The surface we are looking at lies mostly across the beta strands of the ribosomal protein bS18-alanine N-acetyltransferase from Desulfovibrio, and spreads onto neighboring loops and a helix. It mixes aromatic and aliphatic side chains with charged ones, and the binder covering it is a nanobody of 116 residues. Every structure and binding outcome here comes from computation, and none has been tested at the bench.

Here is the target: MHALERRCFSLPWSEAQCRAAFAQPAFAAFGLFRGPELLAYISVYHTLDELEILNLAVVPEERRKGFGRRILNAALHVARKMGMQKVLLEVRVGNHAAIALYRSSGFRQVGVRPRYYTDSGEDALIYVCSLQE

And here is the starting nanobody: QVQLVESGGGLVQPRGSLRLSCAASGFLSGRYTMSWYRQAPGKEREMVSTISRGDGSTNYSDSVKGRFTISRDNAKNTVYLHMNSLKPEDTAVYYCNAKKGLRDPWGQGTQVTVSS

Here is the predicted structure of the unmutated complex.
């Protein structure tokens, strides 16, 4: 009973930020639902040949149940069908669960941005998943 | 196809004002720290102003504090530099930059000339 739906989600964005993002034609957000209940979401931005994952989140009560992997795999499937060459993202160095998910899903680290996140002072790790070979 | 395109430069009299625009395509500029730099003839490229990802806090070089304002319009995917009280020493090519990916994308620059 899980479904992938395209909607604007307020986590962790304000309504104004969501509205601004949806003004961009290359932006998309998808939710994984159980009935009306949001379980996880992913937001992406695409160019002709690359997909960038902007956010991936699982509702706290539903974590560690495979929903992050499910919505990530759905996004990778869409990227392959669109003919994207690669998928890329930036992730906080302290987000060990997301890093483990990305590594097990075919992403590899290709760089670091020191002290990238202003709220925590954390580094960002840059990950890429090649979809073409 | 990540691109930054600056515009709005030109010739202006001292004490005049200009608004520079940096239009982003291929990424959501509001997700990234965006900066203005400038390079005068024979000088090193220098930071002018920065607007941070996240909280949108701003920073300015001492030479432009109180005269220049950086802002962004995320719906238009554009960053602005409002320049007031312009001086001849502000004459330079102004570049837009994003802290994104492995290499920071840069624009081609827009010329600002303040007559003496």
């Amino acid at each position: 009973m899980h479904a992938l739906e395209r909607r604007c989600f307020s986590l962790p964005w304000s309504e104004a930020q969501c509205r601004a993002a949806f003004a961009q034609p290359a932006f998309a957000a998808f939710g994984l639902f159980r009935g009306p209940e949001l379980l996880a979401y992913i937001s992406v931005y695409h160019t002709l040949d690359e997909l960038e994952i902007l956010n991936l989140a699982v509702v706290p009560e539903e974590r560690r149940k495979g929903f992050g992997r499910r919505i990530l795999n759905a996004a990778l499937h869409v990227a392959r069908k669109m003919g994207m060459q690669k998928v890329l993202l930036e992730v906080r160095v302290g987000n060990h669960a997301a890093i483990a998910l990305y590594r097990s899903s075919g992403f590899r680290q290709v760089g670091v941005r020191p002290r990238y996140y202003t709220d925590s002072g954390e580094d960002a790790l840059i990950y890429v998943c090649s979809l073409q070979e | 196809q990540v691109q930054l395109v600056e515009s709005g430069g030109g010739l202006v009299q001292p004490r005049g004002s200009l608004r520079l625009s940096c239009a982003a395509s291929g990424f959501l500029s509001g997700r990234y720290t965006m900066s203005w730099y400038r390079q005068a003839p024979g000088k090193e490229r220098e930071m002018v102003s920065t607007i941070s990802r996240g909280d949108g806090s701003t920073n300015y070089s001492d030479s432009v504090k109180g005269r220049f304002t950086i802002s962004r319009d995320n719906a238009k995917n554009t960053v602005y530099l409002h320049m007031n009280s312009l001086k001849p020493e502000d004459t330079a090519v102004y570049y837009c930059n994003a802290k994104k990916g492995l290499r920071d994308p840069w624009g081609q620059g827009t010329q600002v000339t303040v007559s003496s």

Residues are numbered sequentially along each chain, with no antibody numbering scheme. At the outset, the binder's CDR1 meets the target around W13, Y45, E52 and L54, its CDR2 rests on target Y116 and Y117, and its CDR3 reaches target E52, V110, R113 and I126. Each round makes one mutation in the current lead, which to begin with is this starting design.

Round one makes Y32D in CDR1, and the result is expected to be a weaker binder. The original tyrosine forms a hydrogen bond with target E52. With aspartate, the nanobody cannot be placed reliably, so we have no new contacts to read. A plausible explanation is that the ring is gone and a short, negative side chain now faces a negative glutamate.

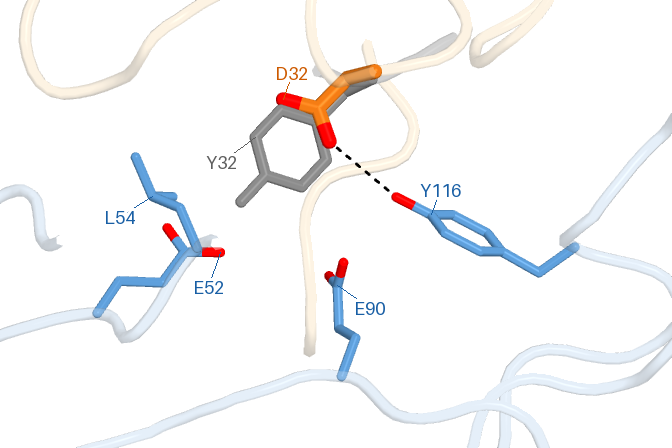
Y32D is shown near target E52, L54, E90 and Y116, with the old side chain in gray, the new one in orange and target residues in blue. Here and below, any dashes link polar atoms that lie close in one sampled model; some don't hold up in repeat predictions, and the text doesn't count them.

Round two tries the opposite charge, Y32R, which is predicted to be damaging. Arginine could in principle replace the hydrogen bond to target E52 with a salt bridge, yet the binding arrangement is again uncertain. Since neither charge serves, I infer that the tyrosine's shape and hydroxyl matter here. We keep Y32.

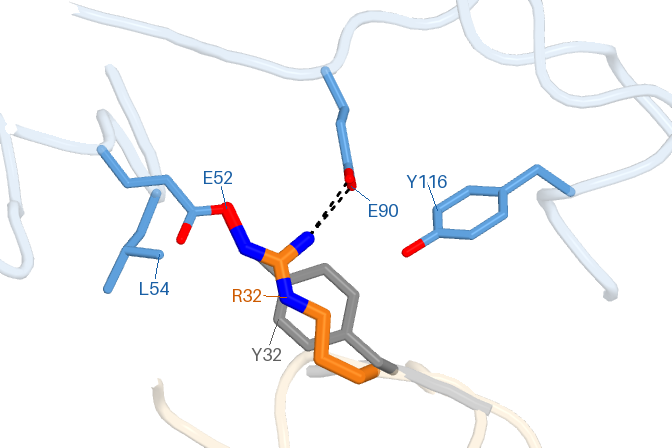
Y32R is shown with target E52, L54, E90 and Y116.

In round three, F27I in the binder's CDR1 is predicted to be tolerated, with essentially no change. The phenylalanine only grazes target Y45. With isoleucine, the backbone at this position makes a hydrogen bond to Y45, and binder L28 gains contact with target A21. Those additions bring no clear benefit, so the current lead keeps its phenylalanine.

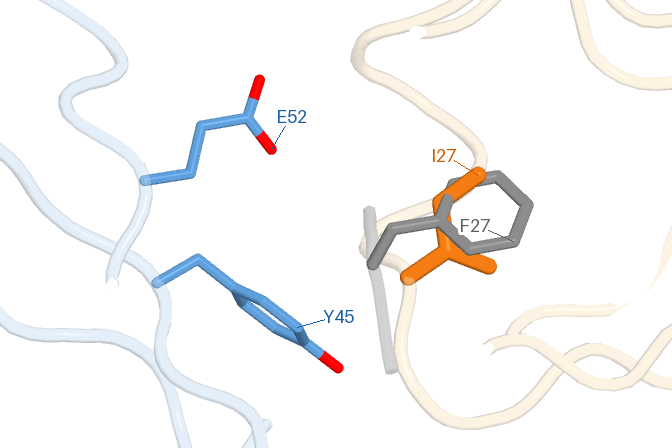
F27I is shown with target Y45 and E52.

Round four takes us to CDR3, where D104W is expected to give a weaker binder. The aspartate forms a salt bridge with target R113. Tryptophan is bulky and neutral, unable to keep that pairing, and the variant has no dependable placement. The lost charge and the added size could both contribute, and D104 stays.

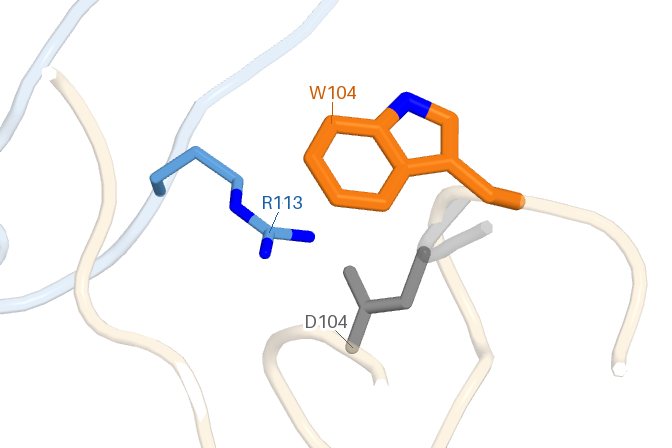
D104W is shown with target R113, the variant laid onto the earlier design's pose.

Round five, R31F in CDR1, is predicted to be advantageous. The arginine lies against target W13 and L54 and makes hydrogen bonds to N55 and the backbone of L54. Phenylalanine gives up those bonds but keeps the contact with W13 and L54. Meanwhile binder Y32 comes against target E90, and binder T33 gains contact and a backbone hydrogen bond with target Y116. A ring probably suits these nonpolar neighbors better than a charged group that is costly to strip of water. R31F joins the current lead.

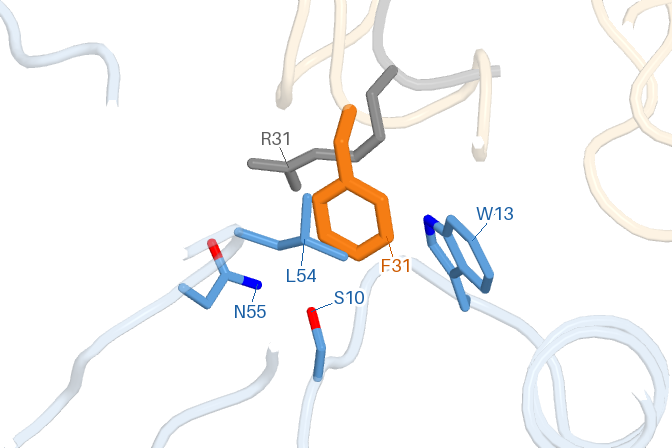
R31F is shown with target S10, W13, L54 and N55.

Round six puts L102F into CDR3, and we expect a weaker binder from it. Leucine and phenylalanine both sit against target V110 and I126, and the variant even adds contact between binder Y32 and target E52. The contacts do not explain the decline, although the larger, stiffer ring may be harder to accommodate. We leave this mutation behind.

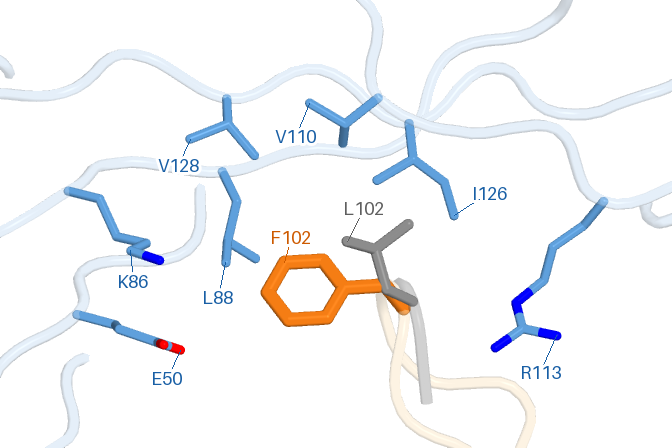
L102F is shown with target E50, K86, L88, V110, R113, I126 and V128.

For round seven, T33L in CDR1 is predicted to be severely damaging. The threonine nestles against target Y116 and hydrogen-bonds with it, using both side chain and backbone. Leucine has no hydroxyl and needs more room, and the model no longer settles on a convincing complex. That suggests a small polar residue fits best beside this target loop, so T33 remains.

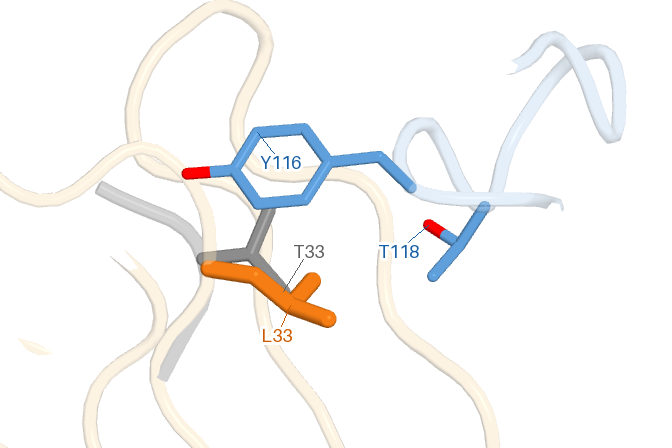
T33L is shown with target Y116 and T118, the variant laid onto the earlier design's pose.

Round eight brings L28A, also in CDR1, and this design is expected to be a much stronger binder. The leucine touches target Q24, F27 and Y45. Alanine keeps Q24 and Y45 and adds a backbone hydrogen bond to Y45, and the nanobody shifts on the surface. Binder F31 now reaches target A21, Q24 and F27, two of them partners of the old leucine.

There are losses too: binder Y32 leaves target E90, binder S52 leaves target T118, and binder T33 gives up its backbone bond to target Y116. My reading is that trimming the leucine lets the loop sit closer and makes room for the F31 ring. The current lead now carries L28A and R31F.

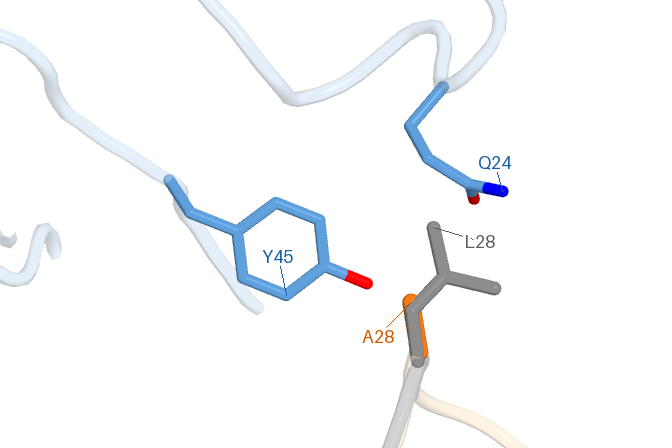
L28A is shown with target Q24 and Y45, the old binder laid onto the new pose.

Round nine restores the original arginine with F31R, a mutation predicted to be highly damaging. In the shifted pose, the phenylalanine is surrounded by target W13, A21, Q24, F27, Y45 and L54. With arginine, no trustworthy pose emerges. This largely nonpolar patch seems a poor home for a charge, and we keep F31.

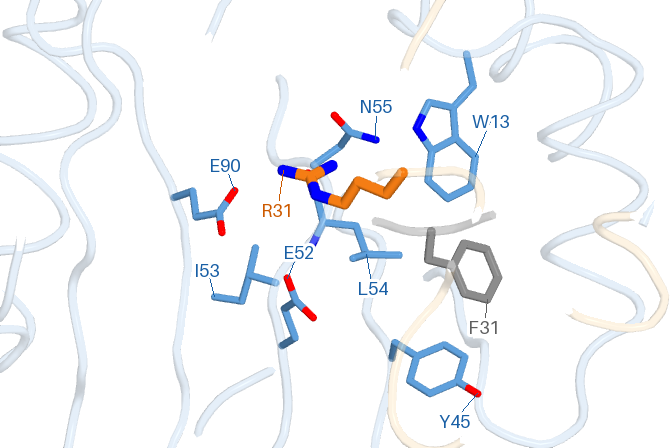
F31R is shown with target W13, Y45, E52, I53, L54, N55 and E90.

In round ten, G101L in CDR3 yields what is expected to be a far weaker binder. The glycine backbone makes hydrogen bonds to target E52 and R113. Leucine keeps the bond to R113 and presses against target E52, L88, L89 and E90, but the bond to E52 disappears. So more contact need not help. A greasy side chain next to acidic groups may disturb a close backbone approach that glycine allows. G101 stays.

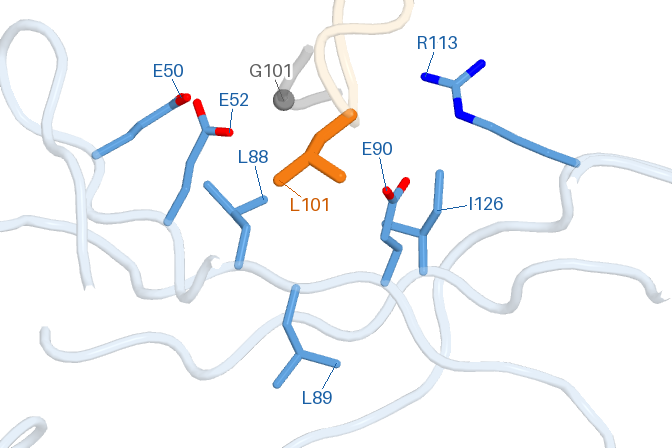
G101L is shown with target E50, E52, L88, L89, E90, R113 and I126.

Next door, round eleven makes K100Y, and the prediction is that it does heavy damage. The lysine touches target T47, hydrogen-bonds to it, and forms a salt bridge with target E52. Tyrosine preserves the interactions with T47 but cannot make the salt bridge. Binder R53 pairs with E52 instead, while binder L102 loses target L88. The positive charge at position 100 looks important, and R53 apparently cannot make up for it.

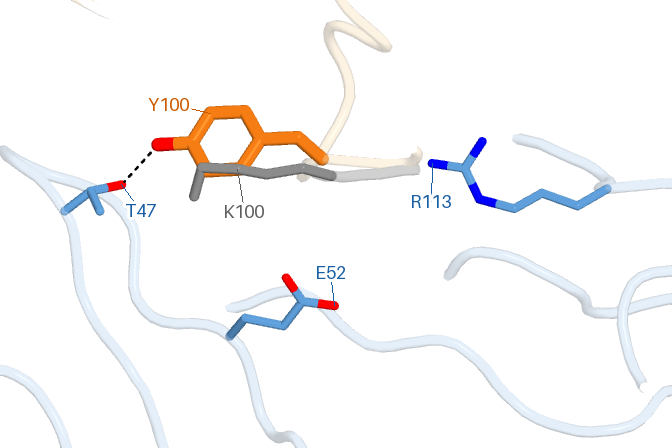
K100Y is shown with target T47, E52 and R113.

Round twelve reverses that charge with K100E, which is expected to make a much weaker binder. Where lysine holds target T47 and E52, glutamate finds no lasting partner. Binder R53 again turns to E52 and loses its hydrogen bond to the backbone of target L54, and binder Y32 loses its hold on E52. Repulsion between the glutamates may add to the problem, but what both replacements share is the loss of the lysine's salt bridge. We retain K100.

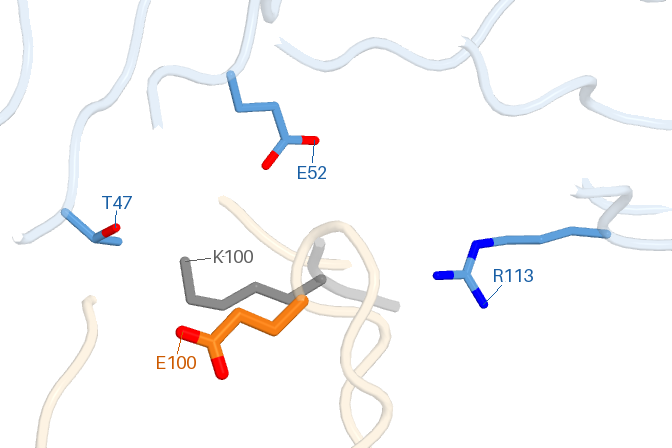
K100E is shown with target T47, E52 and R113.

Round thirteen revisits Y32R in the current lead, where it is predicted to be very damaging. The tyrosine now lies against target Y45 and E52 while hydrogen-bonding to E52. With arginine, the placement is once more in doubt. This fits our earlier inference that a ring with a hydroxyl offers something charge alone does not, and the tyrosine stays.

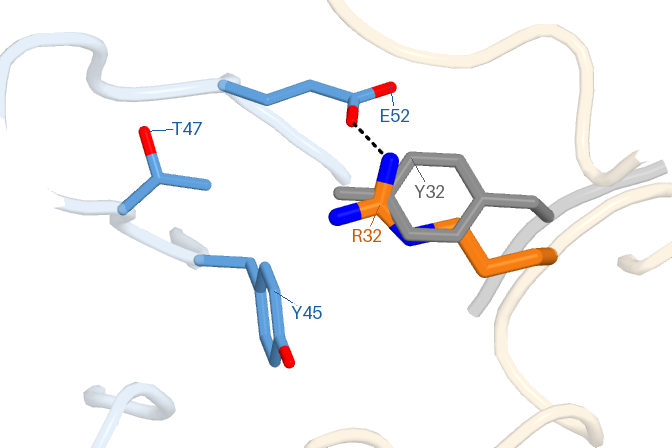
Y32R is shown with target Y45, T47 and E52.

Round fourteen shortens a CDR3 side chain with L102A, giving what is expected to be a stronger binder. The leucine rests on target L88 and V110, whereas alanine only brushes them, so the contacts alone do not account for the gain. Recall that phenylalanine here was predicted to be damaging, though in an earlier lead. Together the results suggest that less bulk lets the loop settle more comfortably. L102A enters the current lead.

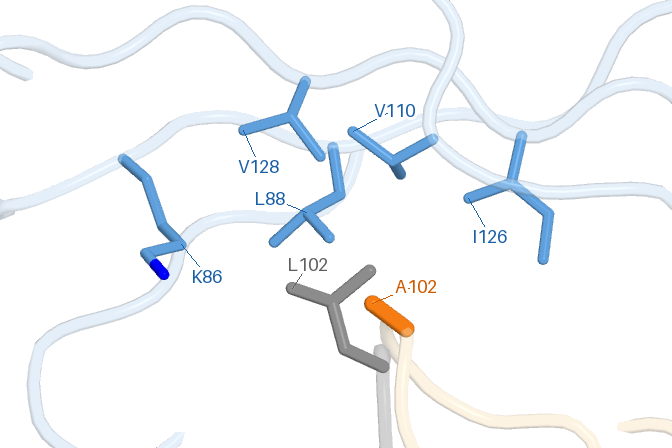
L102A is shown with target K86, L88, V110, I126 and V128.

Round fifteen applies F31R to this updated design, and a far weaker binder is expected. The phenylalanine sits among target A21, Q24, F27, Y45 and L54, and with arginine the complex again cannot be modelled with confidence. The preference for the ring appears to survive the change in CDR3, so F31 remains.

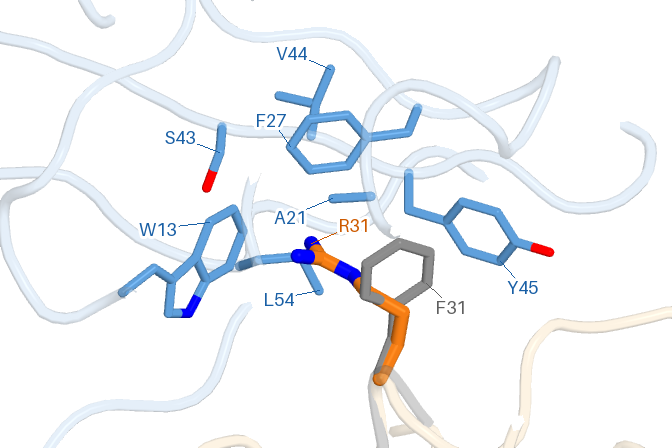
F31R is shown with target W13, A21, F27, S43, V44, Y45 and L54, the variant laid onto the earlier design's pose.

The best design overall carries L28A, R31F and L102A. It is expected to be a much stronger binder than the starting nanobody, and its interface is modelled with confidence.

Here is its sequence: QVQLVESGGGLVQPRGSLRLSCAASGFASGFYTMSWYRQAPGKEREMVSTISRGDGSTNYSDSVKGRFTISRDNAKNTVYLHMNSLKPEDTAVYYCNAKKGARDPWGQGTQVTVSS

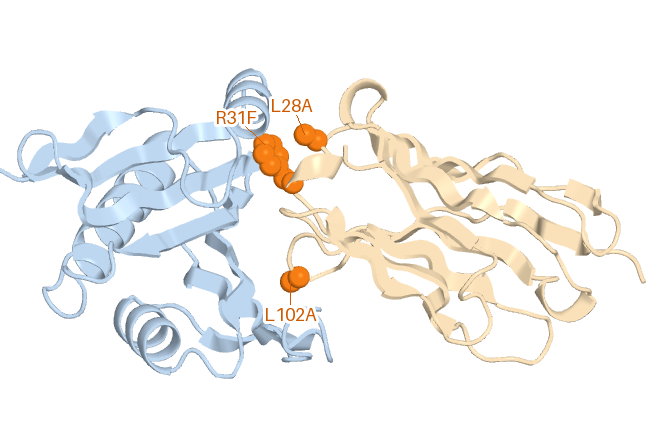
The whole final complex is shown with the target in pale blue, the binder in pale orange and the side chains that differ from the start as orange spheres.

So what does this target want? In CDR1, the predictions favor an aromatic ring at binder position 31, against target A21, Q24, F27, Y45 and L54, with a small residue at 28 whose backbone can reach Y45. They favor tyrosine at 32 for target Y45 and E52, and a small, polar threonine at 33 for target Y116.

In CDR3, they favor lysine at 100 to pair with target E52, glycine at 101 for backbone bonds to target E52 and R113, alanine at 102, and aspartate at 104 to pair with R113. CDR2 contributes as well, with binder R53 meeting target L54 and E90, though no round mutates it.

The predictions argue against arginine at binder position 31, either charge at 32, extra bulk at 28, 33, 101 or 102, and giving up the salt bridges at 100 and 104. On this surface, they favor keeping the charge pairs and giving one well-placed ring the room to fit.